The binder covers a patch of a GreA/GreB family elongation factor from the Patescibacteria group where strands, short helices and proline-bearing loops meet. Much of this surface is hydrophobic, with glutamate and lysine side chains among the nonpolar ones.

Target sequence: MDNLFFTKQGYEKIKEDNIQLEEERKDAVLDLKKAREMGDLSENGYYKAARFKLGDIDRGLRKLSYLIKYGKVAEKPQADVLGIGSKVRVEFNGEEKTYEIVGEQEANPLLGKISYLSPLGKELIGKKELDEVIMIAPMGKKKFLIKTILS

Starting minibinder: QDEEARRARIYRRARKIARKASPELRRLIEYAMSSGRSASFLIEIVEAARNGASPEELDELGLL

In silico complex, binder last:
Amino acid sequence: MDNLFFTKQGYEKIKEDNIQLEEERKDAVLDLKKAREMGDLSENGYYKAARFKLGDIDRGLRKLSYLIKYGKVAEKPQADVLGIGSKVRVEFNGEEKTYEIVGEQEANPLLGKISYLSPLGKELIGKKELDEVIMIAPMGKKKFLIKTILS
Amino acid sequence: QDEEARRARIYRRARKIARKASPELRRLIEYAMSSGRSASFLIEIVEAARNGASPEELDELGLL
Repeated sequence: MDNLFFTKQGYEKIKEDNIQLEEERKDAVLDLKKAREMGDLSENGYYKAARFKLGDIDRGLRKLSYLIKYGKVAEKPQADVLGIGSKVRVEFNGEEKTYEIVGEQEANPLLGKISYLSPLGKELIGKKELDEVIMIAPMGKKKFLIKTILS
Repeated sequence: QDEEARRARIYRRARKIARKASPELRRLIEYAMSSGRSASFLIEIVEAARNGASPEELDELGLL
């Protein structure tokens, strides 16, 4: 079952992105009209580019519309229990790392935003400070110690 | 809708890639699909592998 949970900030961002893309669509429509007015130049590159851009915008708007319609803001987690929207500092391999547990559409591992659907995200949800998470992977055990719940 | 169709198409491509992939990449792709991960995440996994990510790097990416 597809769950479309978002953090509050993430849901607001997709609504903001939708507004911005609607504005960009207005310019793309005007560009297409100008391309049509340039006459019947067979294989007009300007016309083809304008059509492709509008098509990309419309695909993006359909995706955002879907996410807005079916997405849900996850309830704020309790201060002492990790949940969607929590920020947490953990220890892994002797180093401290900070993660934020977010919705699947918000995930960006390079920025420390991990999906609640990821293996680590699933294990962190429901945990408290000083809990350990041990996960077995082909390259060995991965042990995370929950140090501090930051928010 | 179009997003569901796109995801289905990417999932089919990922499944074909998994059949010929190393055991590490195959398990990562299959787990991501069974967990409902986004098409964008699947694309990121495949690109990391094509860009030479080590088995250890792929293993850790799979946790996130």

All structures here are computed, and every verdict on binding is a prediction drawn from a modelled interface, with nothing measured.

Substitutions are always in the binder, and residue numbers above 64 always belong to the target. Initially, binder L63 and L64 lie against hydrophobic residues that include F144, Y99 and I114, while binder D59 and E60 pair with K142. The binder's R37 and S38 hold E104, and its first helix meets target R62, K63 and Y66. Each candidate is built on the parent sequence, the best design so far, and compared with it.

The first candidate changes E to K at position 56, and predicted binding stays about level. The glutamate only grazes target M139 and K142, and the lysine grazes M139 alone, so the site is probably too peripheral for a charge reversal to matter much. The parent sequence stays.

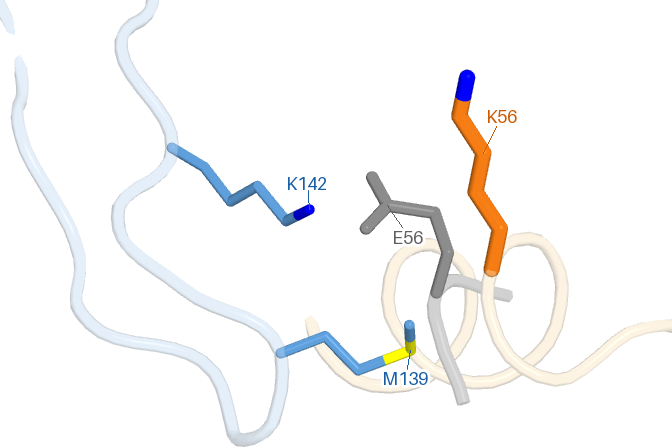
E to K at position 56 beside target M139 and K142, with the old side chain gray, the new one orange and target residues blue. Throughout, dashed lines are the polar contacts of just the one model drawn; some don't hold up in repeat predictions, and the text doesn't count them.

Combining Y to R at position 31 with L to M at position 64 brings a large predicted loss. In the parent sequence, binder Y31 rests on P119, and L64 nestles among Y99, P109 and I114. The candidate cannot be placed reliably on the target, and disturbing either nonpolar contact could be responsible.

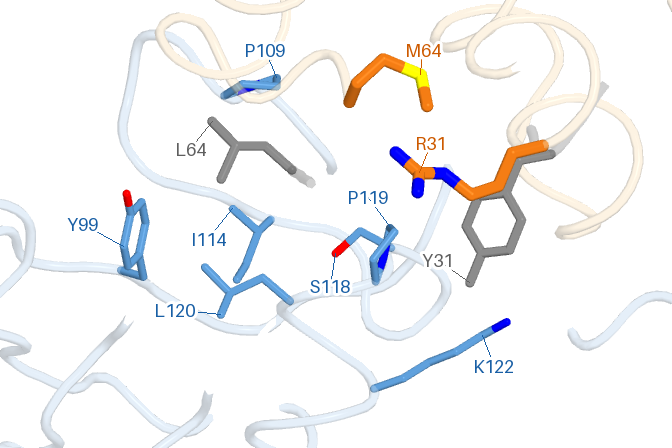
Y to R at position 31 and L to M at position 64, overlaid on the parent pose near target Y99, P109, I114 and P119.

F to Q at position 41 also gives a large predicted loss, leaving no dependable binding mode. Binder F41 only brushes target E104, so its contacts do not explain this. The ring may instead support the binder's own fold.

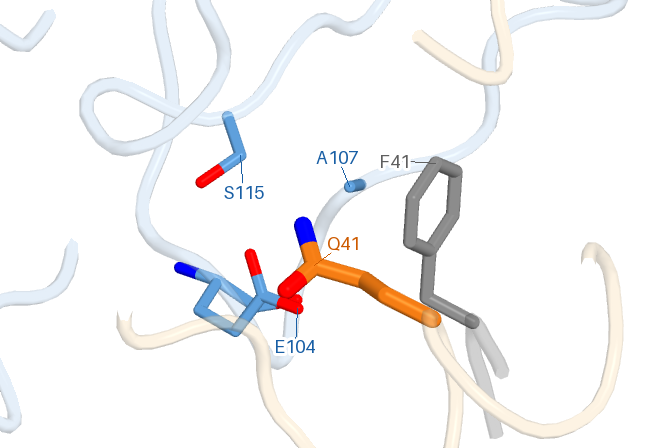
F to Q at position 41, overlaid on the parent pose near target E104, A107 and S115.

With L to Y at position 63, the predicted loss is again large. Binder L63 lies against K142 and F144 while its backbone hydrogen-bonds to that of L120. The tyrosine version finds no convincing placement, perhaps because a bulky, polar-tipped ring cannot fit where the backbone is held so close.

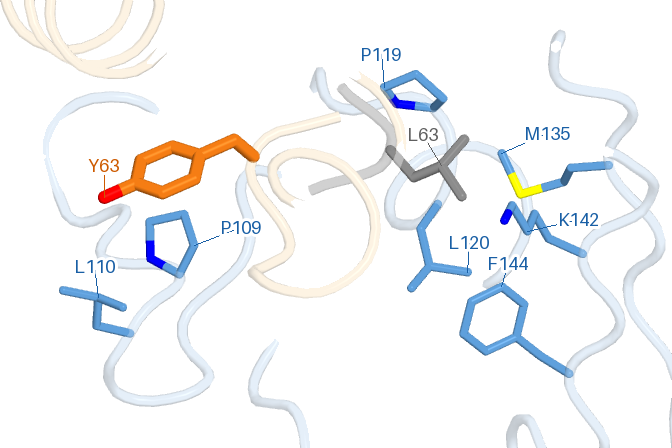
L to Y at position 63, overlaid on the parent pose among target L120, M135, K142 and F144.

The next candidate pairs S to R at position 38 with D to E at position 59, for a large predicted loss. Binder S38 normally hydrogen-bonds to E104, and D59 touches M139 and forms a salt bridge with K142. Without a trustworthy model of the new complex, neither substitution can be singled out.

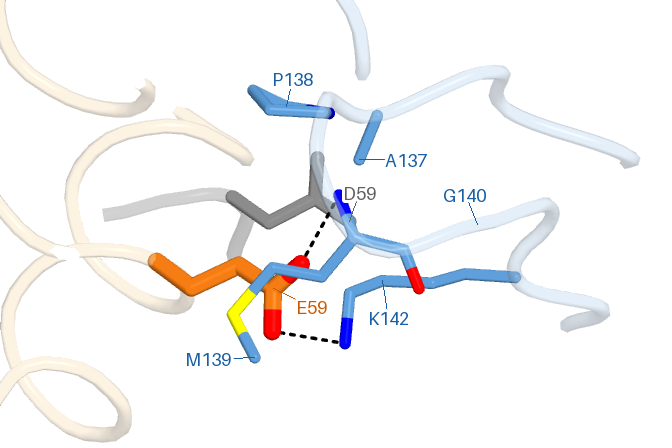
D to E at position 59 beside target P138, M139 and K142.

P to Y at position 55 and E to F at position 56 together produce a large predicted loss, and the docking becomes uncertain. Both original residues merely skim target M139. Two aromatic rings might disturb this end of the binder's last helix, though the contacts cannot establish that.

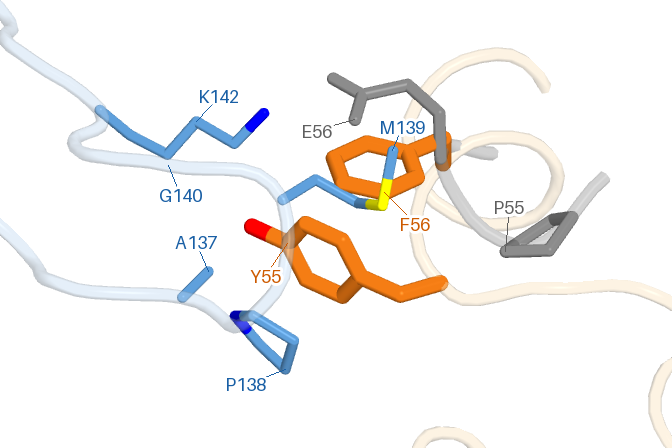
P to Y at position 55 and E to F at position 56, overlaid on the parent pose near target M139 and K142.

Changing L to I at position 28 along with D to E at position 59 yields a predicted gain. Binder I28 packs against P138 and M139, where leucine made no lasting contact. Binder E59, a methylene longer than aspartate, keeps the K142 salt bridge, extends its packing to A137 and P138, and hydrogen-bonds to the M139 backbone. Either or both may improve the hold on this target loop, and both enter the parent sequence.

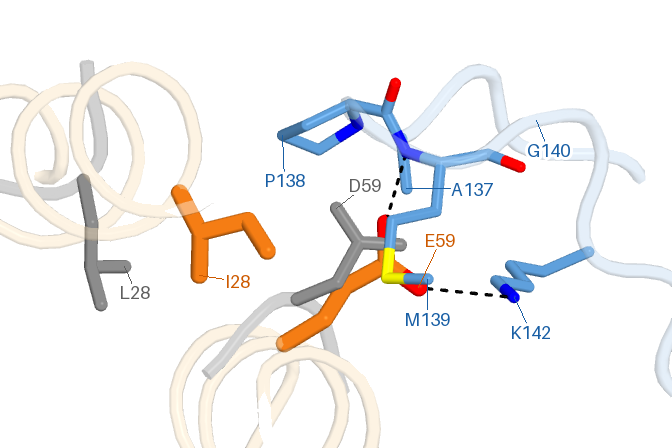
L to I at position 28 and D to E at position 59 with target A137, P138, M139 and K142.

S to R at position 38 with L to I at position 63 leaves the prediction essentially unchanged. Binder R38 trades a hydrogen bond to E104 for a salt bridge, and I63 adds packing against L120, A137 and K142. Elsewhere, binder D2 loses target R62 and binder I28 loses M139, so the effects may cancel. The pair is not kept.

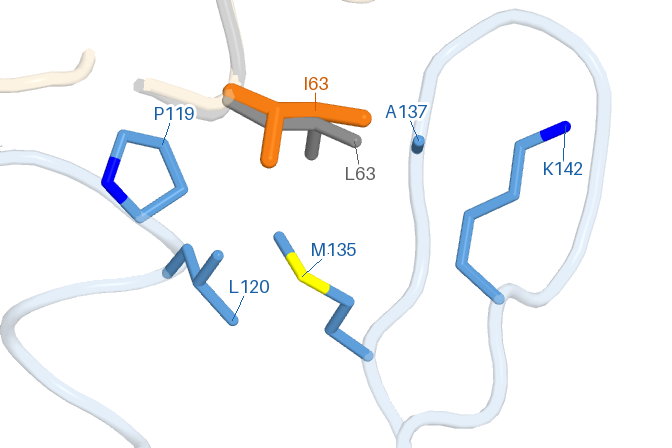
L to I at position 63 among target L120, M135, A137 and K142.

On its own, P to K at position 55 causes a large predicted loss, with no reliable pose. The proline's faint contact with M139 hardly accounts for that. Since the earlier tyrosine candidate also fares badly, proline may be helping to shape the binder's last helix.

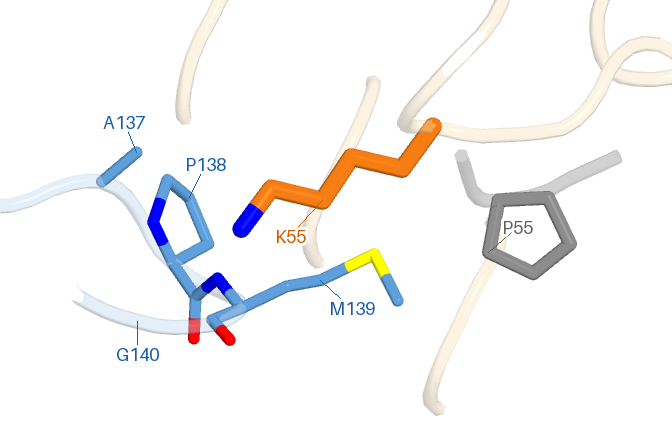
P to K at position 55, overlaid on the parent pose near target P138 and M139.

For S to H at position 38 plus E to T at position 59, the result is a large predicted loss and an unsettled placement. Threonine is short and uncharged, so it would give up glutamate's salt bridge to K142 and probably its reach to the M139 backbone. Histidine beside target E104 may also contribute.

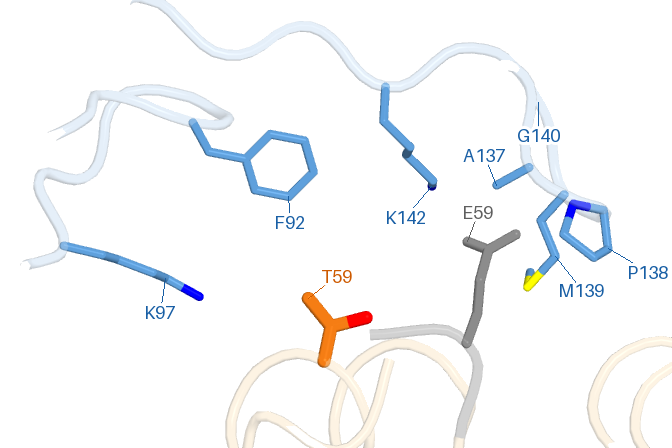
E to T at position 59, overlaid on the parent pose near target A137, M139 and K142.

A candidate carrying D to A at position 2 and L to F at position 64 shows a predicted loss. Alanine removes the salt bridge to target R62. Binder F64 keeps leucine's packing partners and adds L120, but its backbone hydrogen bond moves from S118 to S115. The ring may displace the binder's tail, although the missing charge pair could matter too.

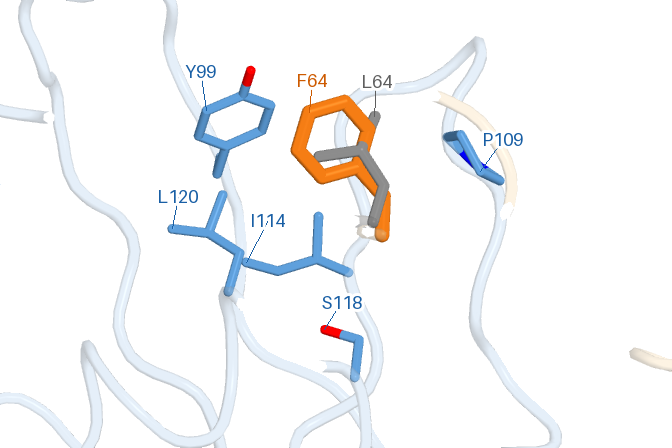
L to F at position 64 among target Y99, P109, I114, S118 and L120.

L to I at position 63, now tried alone, gives a predicted gain and joins the parent sequence. Isoleucine preserves the backbone hydrogen bonds to S118 and L120 and the contact with M135, while adding A137 and K142. Its branching seems to suit this surface, even though binder D2 again loses target R62. By inference, arginine at position 38 offsets this benefit in the earlier pairing.

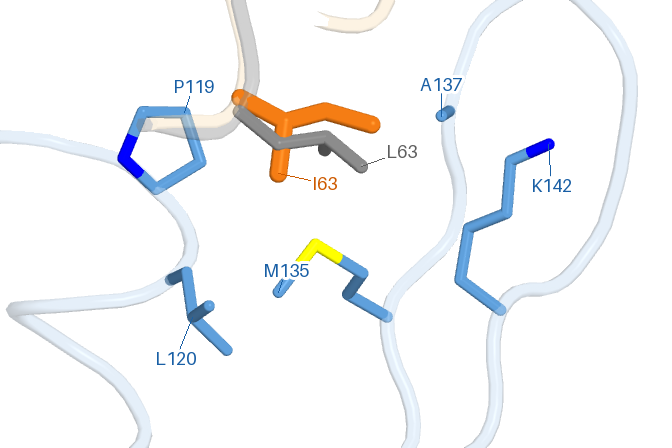
L to I at position 63 with target L120, M135, A137 and K142.

Next come E to I at position 44 and E to K at position 56, a predicted gain, and both are carried forward. Binder E44 has no stable partner, whereas I44 lies on the nonpolar P109 and L110, and binder F41 and L61 also settle against P109. Binder K56 loosens the contact with M139, and I63 loses its bond to S118. Isoleucine is the likelier contributor, as the lysine alone is neutral in the starting design.

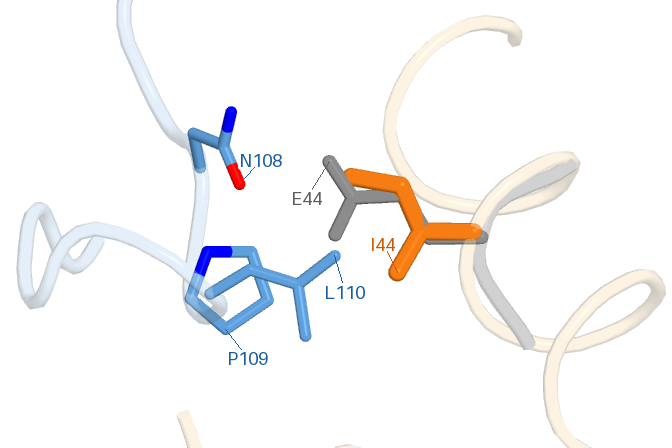
E to I at position 44 near target N108, P109 and L110, with the old binder overlaid on the new pose.

Putting R to K at position 6 together with E to Y at position 59 leads to a large predicted loss. Binder K6 eases a close approach of like charges with target K63, which should do little harm. Binder Y59 still touches P138 and M139 but forfeits the K142 salt bridge and the M139 backbone bond, and binder I28 comes off that loop. The missing carboxylate is the more plausible cause.

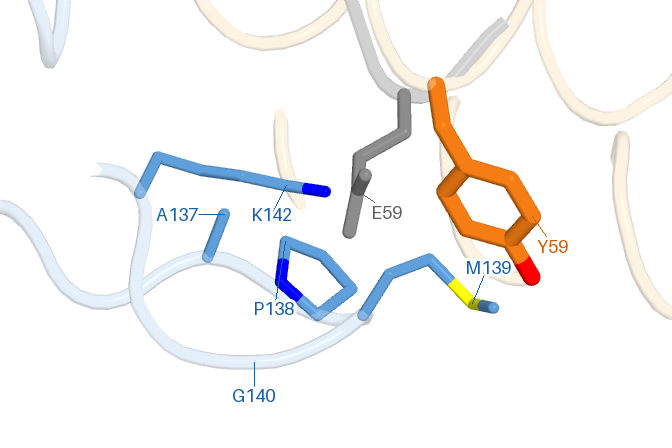
E to Y at position 59 beside target P138, M139 and K142.

K to L at position 56 with E to R at position 59 likewise ends in a large predicted loss, this time without a credible complex. Arginine would put a positive charge where glutamate pairs with target K142, so repulsion is a reasonable guess. The leucine's share cannot be separated.

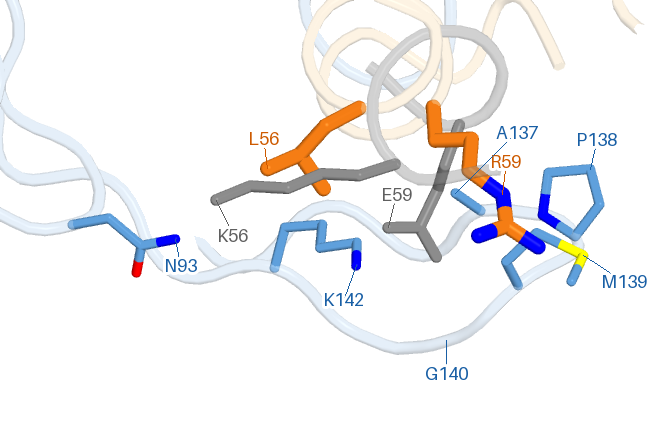
K to L at position 56 and E to R at position 59 near target M139 and K142.

When R to K at position 37 accompanies L to Q at position 64, there is a predicted loss. Lysine keeps the charge but not the E104 salt bridge, and neighbouring binder S38 drops a hydrogen bond to E104. Binder Q64 retains Y99 and I114 but leaves P109, and its polar amide is probably a poorer match for these hydrophobic partners.

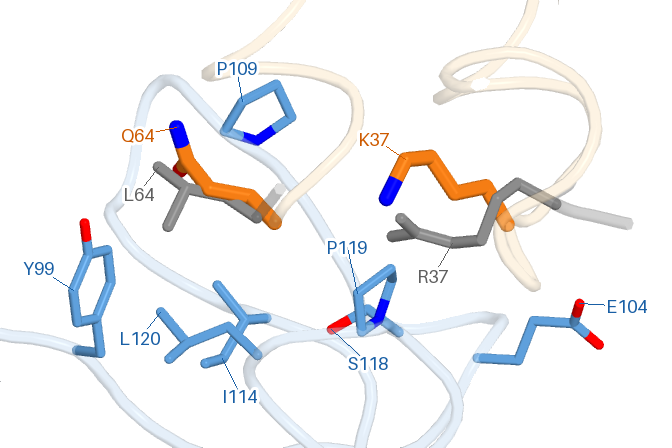
R to K at position 37 and L to Q at position 64 with target Y99, E104, P109 and I114.

S to K at position 38 and P to Y at position 55 make for a large predicted loss, with no well-defined pose. Lysine might upset serine's hydrogen bonding to target E104. Suspicion also falls on removing the proline, since every candidate lacking it fares this way.

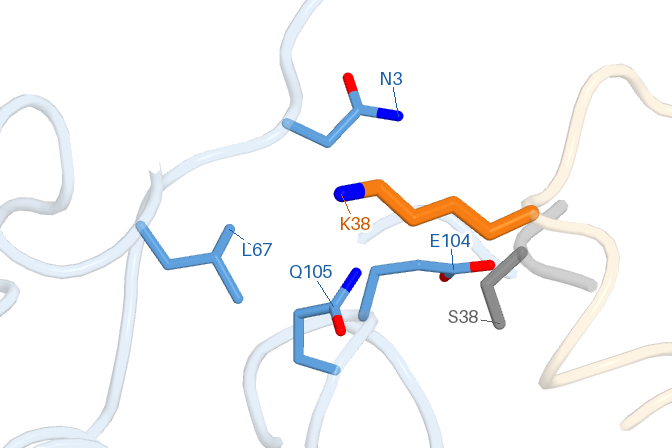
S to K at position 38 near target E104 and Q105.

S to L at position 38, joined by G to A at position 62, delivers a predicted gain, and both are kept. Binder L38 gives up serine's side-chain hydrogen bond but retains the backbone one to E104, and packs against both E104 and Q105. Binder A62, like glycine, only grazes P119, though alanine may steady the helix. Nearby, binder E60 gains F92, and I63 exchanges A137 and K142 for F144. The credit cannot be divided between the two substitutions.

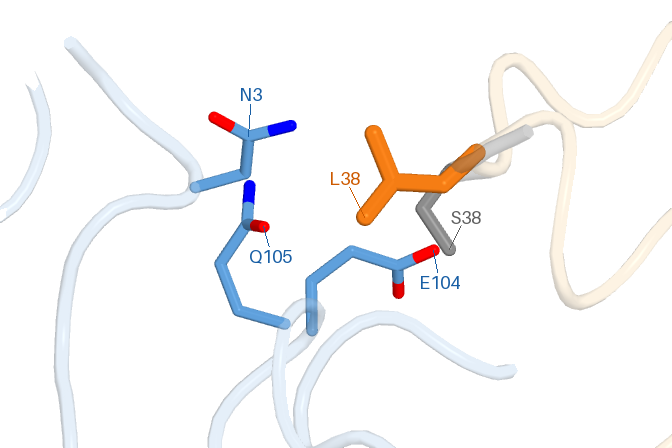
S to L at position 38 beside target N3, E104 and Q105.

This last candidate is the best overall, a large predicted gain over the start, with a confidently modelled interface. It carries I28, L38, I44, K56, E59, A62 and I63.

Final sequence: QDEEARRARIYRRARKIARKASPELRRIIEYAMSSGRLASFLIIIVEAARNGASPKELEELAIL

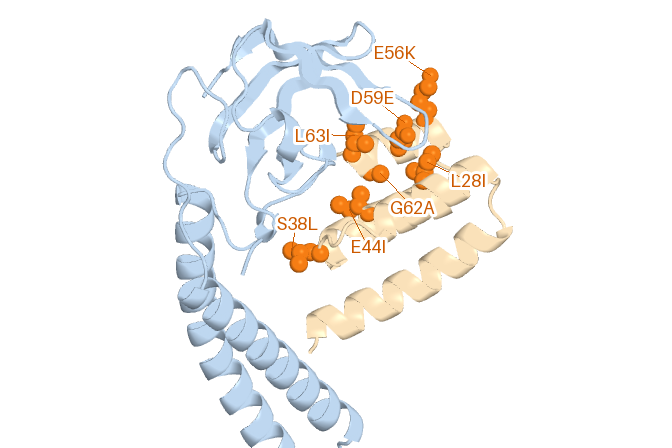
The final complex, with the target pale blue, the binder pale orange and side chains that differ from the start as orange spheres.

The predictions favor a binder anchored by aliphatic side chains at its C terminus: isoleucine at 63 against target M135 and F144, with its backbone bonded to L120, and leucine at 64 among Y99, P109 and I114. At 59 they favor glutamate, which reaches both K142 and the M139 backbone. Hydrophobic residues broaden the footprint, with isoleucine at 28 on P138 and M139, and isoleucine at 44 on P109 and L110. Target E104 is best served by arginine at 37 and a backbone hydrogen bond from 38, where leucine also reaches Q105.

The same predictions argue for keeping binder F41 and P55 despite their modest contacts, while position 56 accepts either charge. They disfavor tyrosine at 63 and, on the less direct evidence of paired substitutions, removing the acid at 59 or replacing binder Y31, R37 or L64.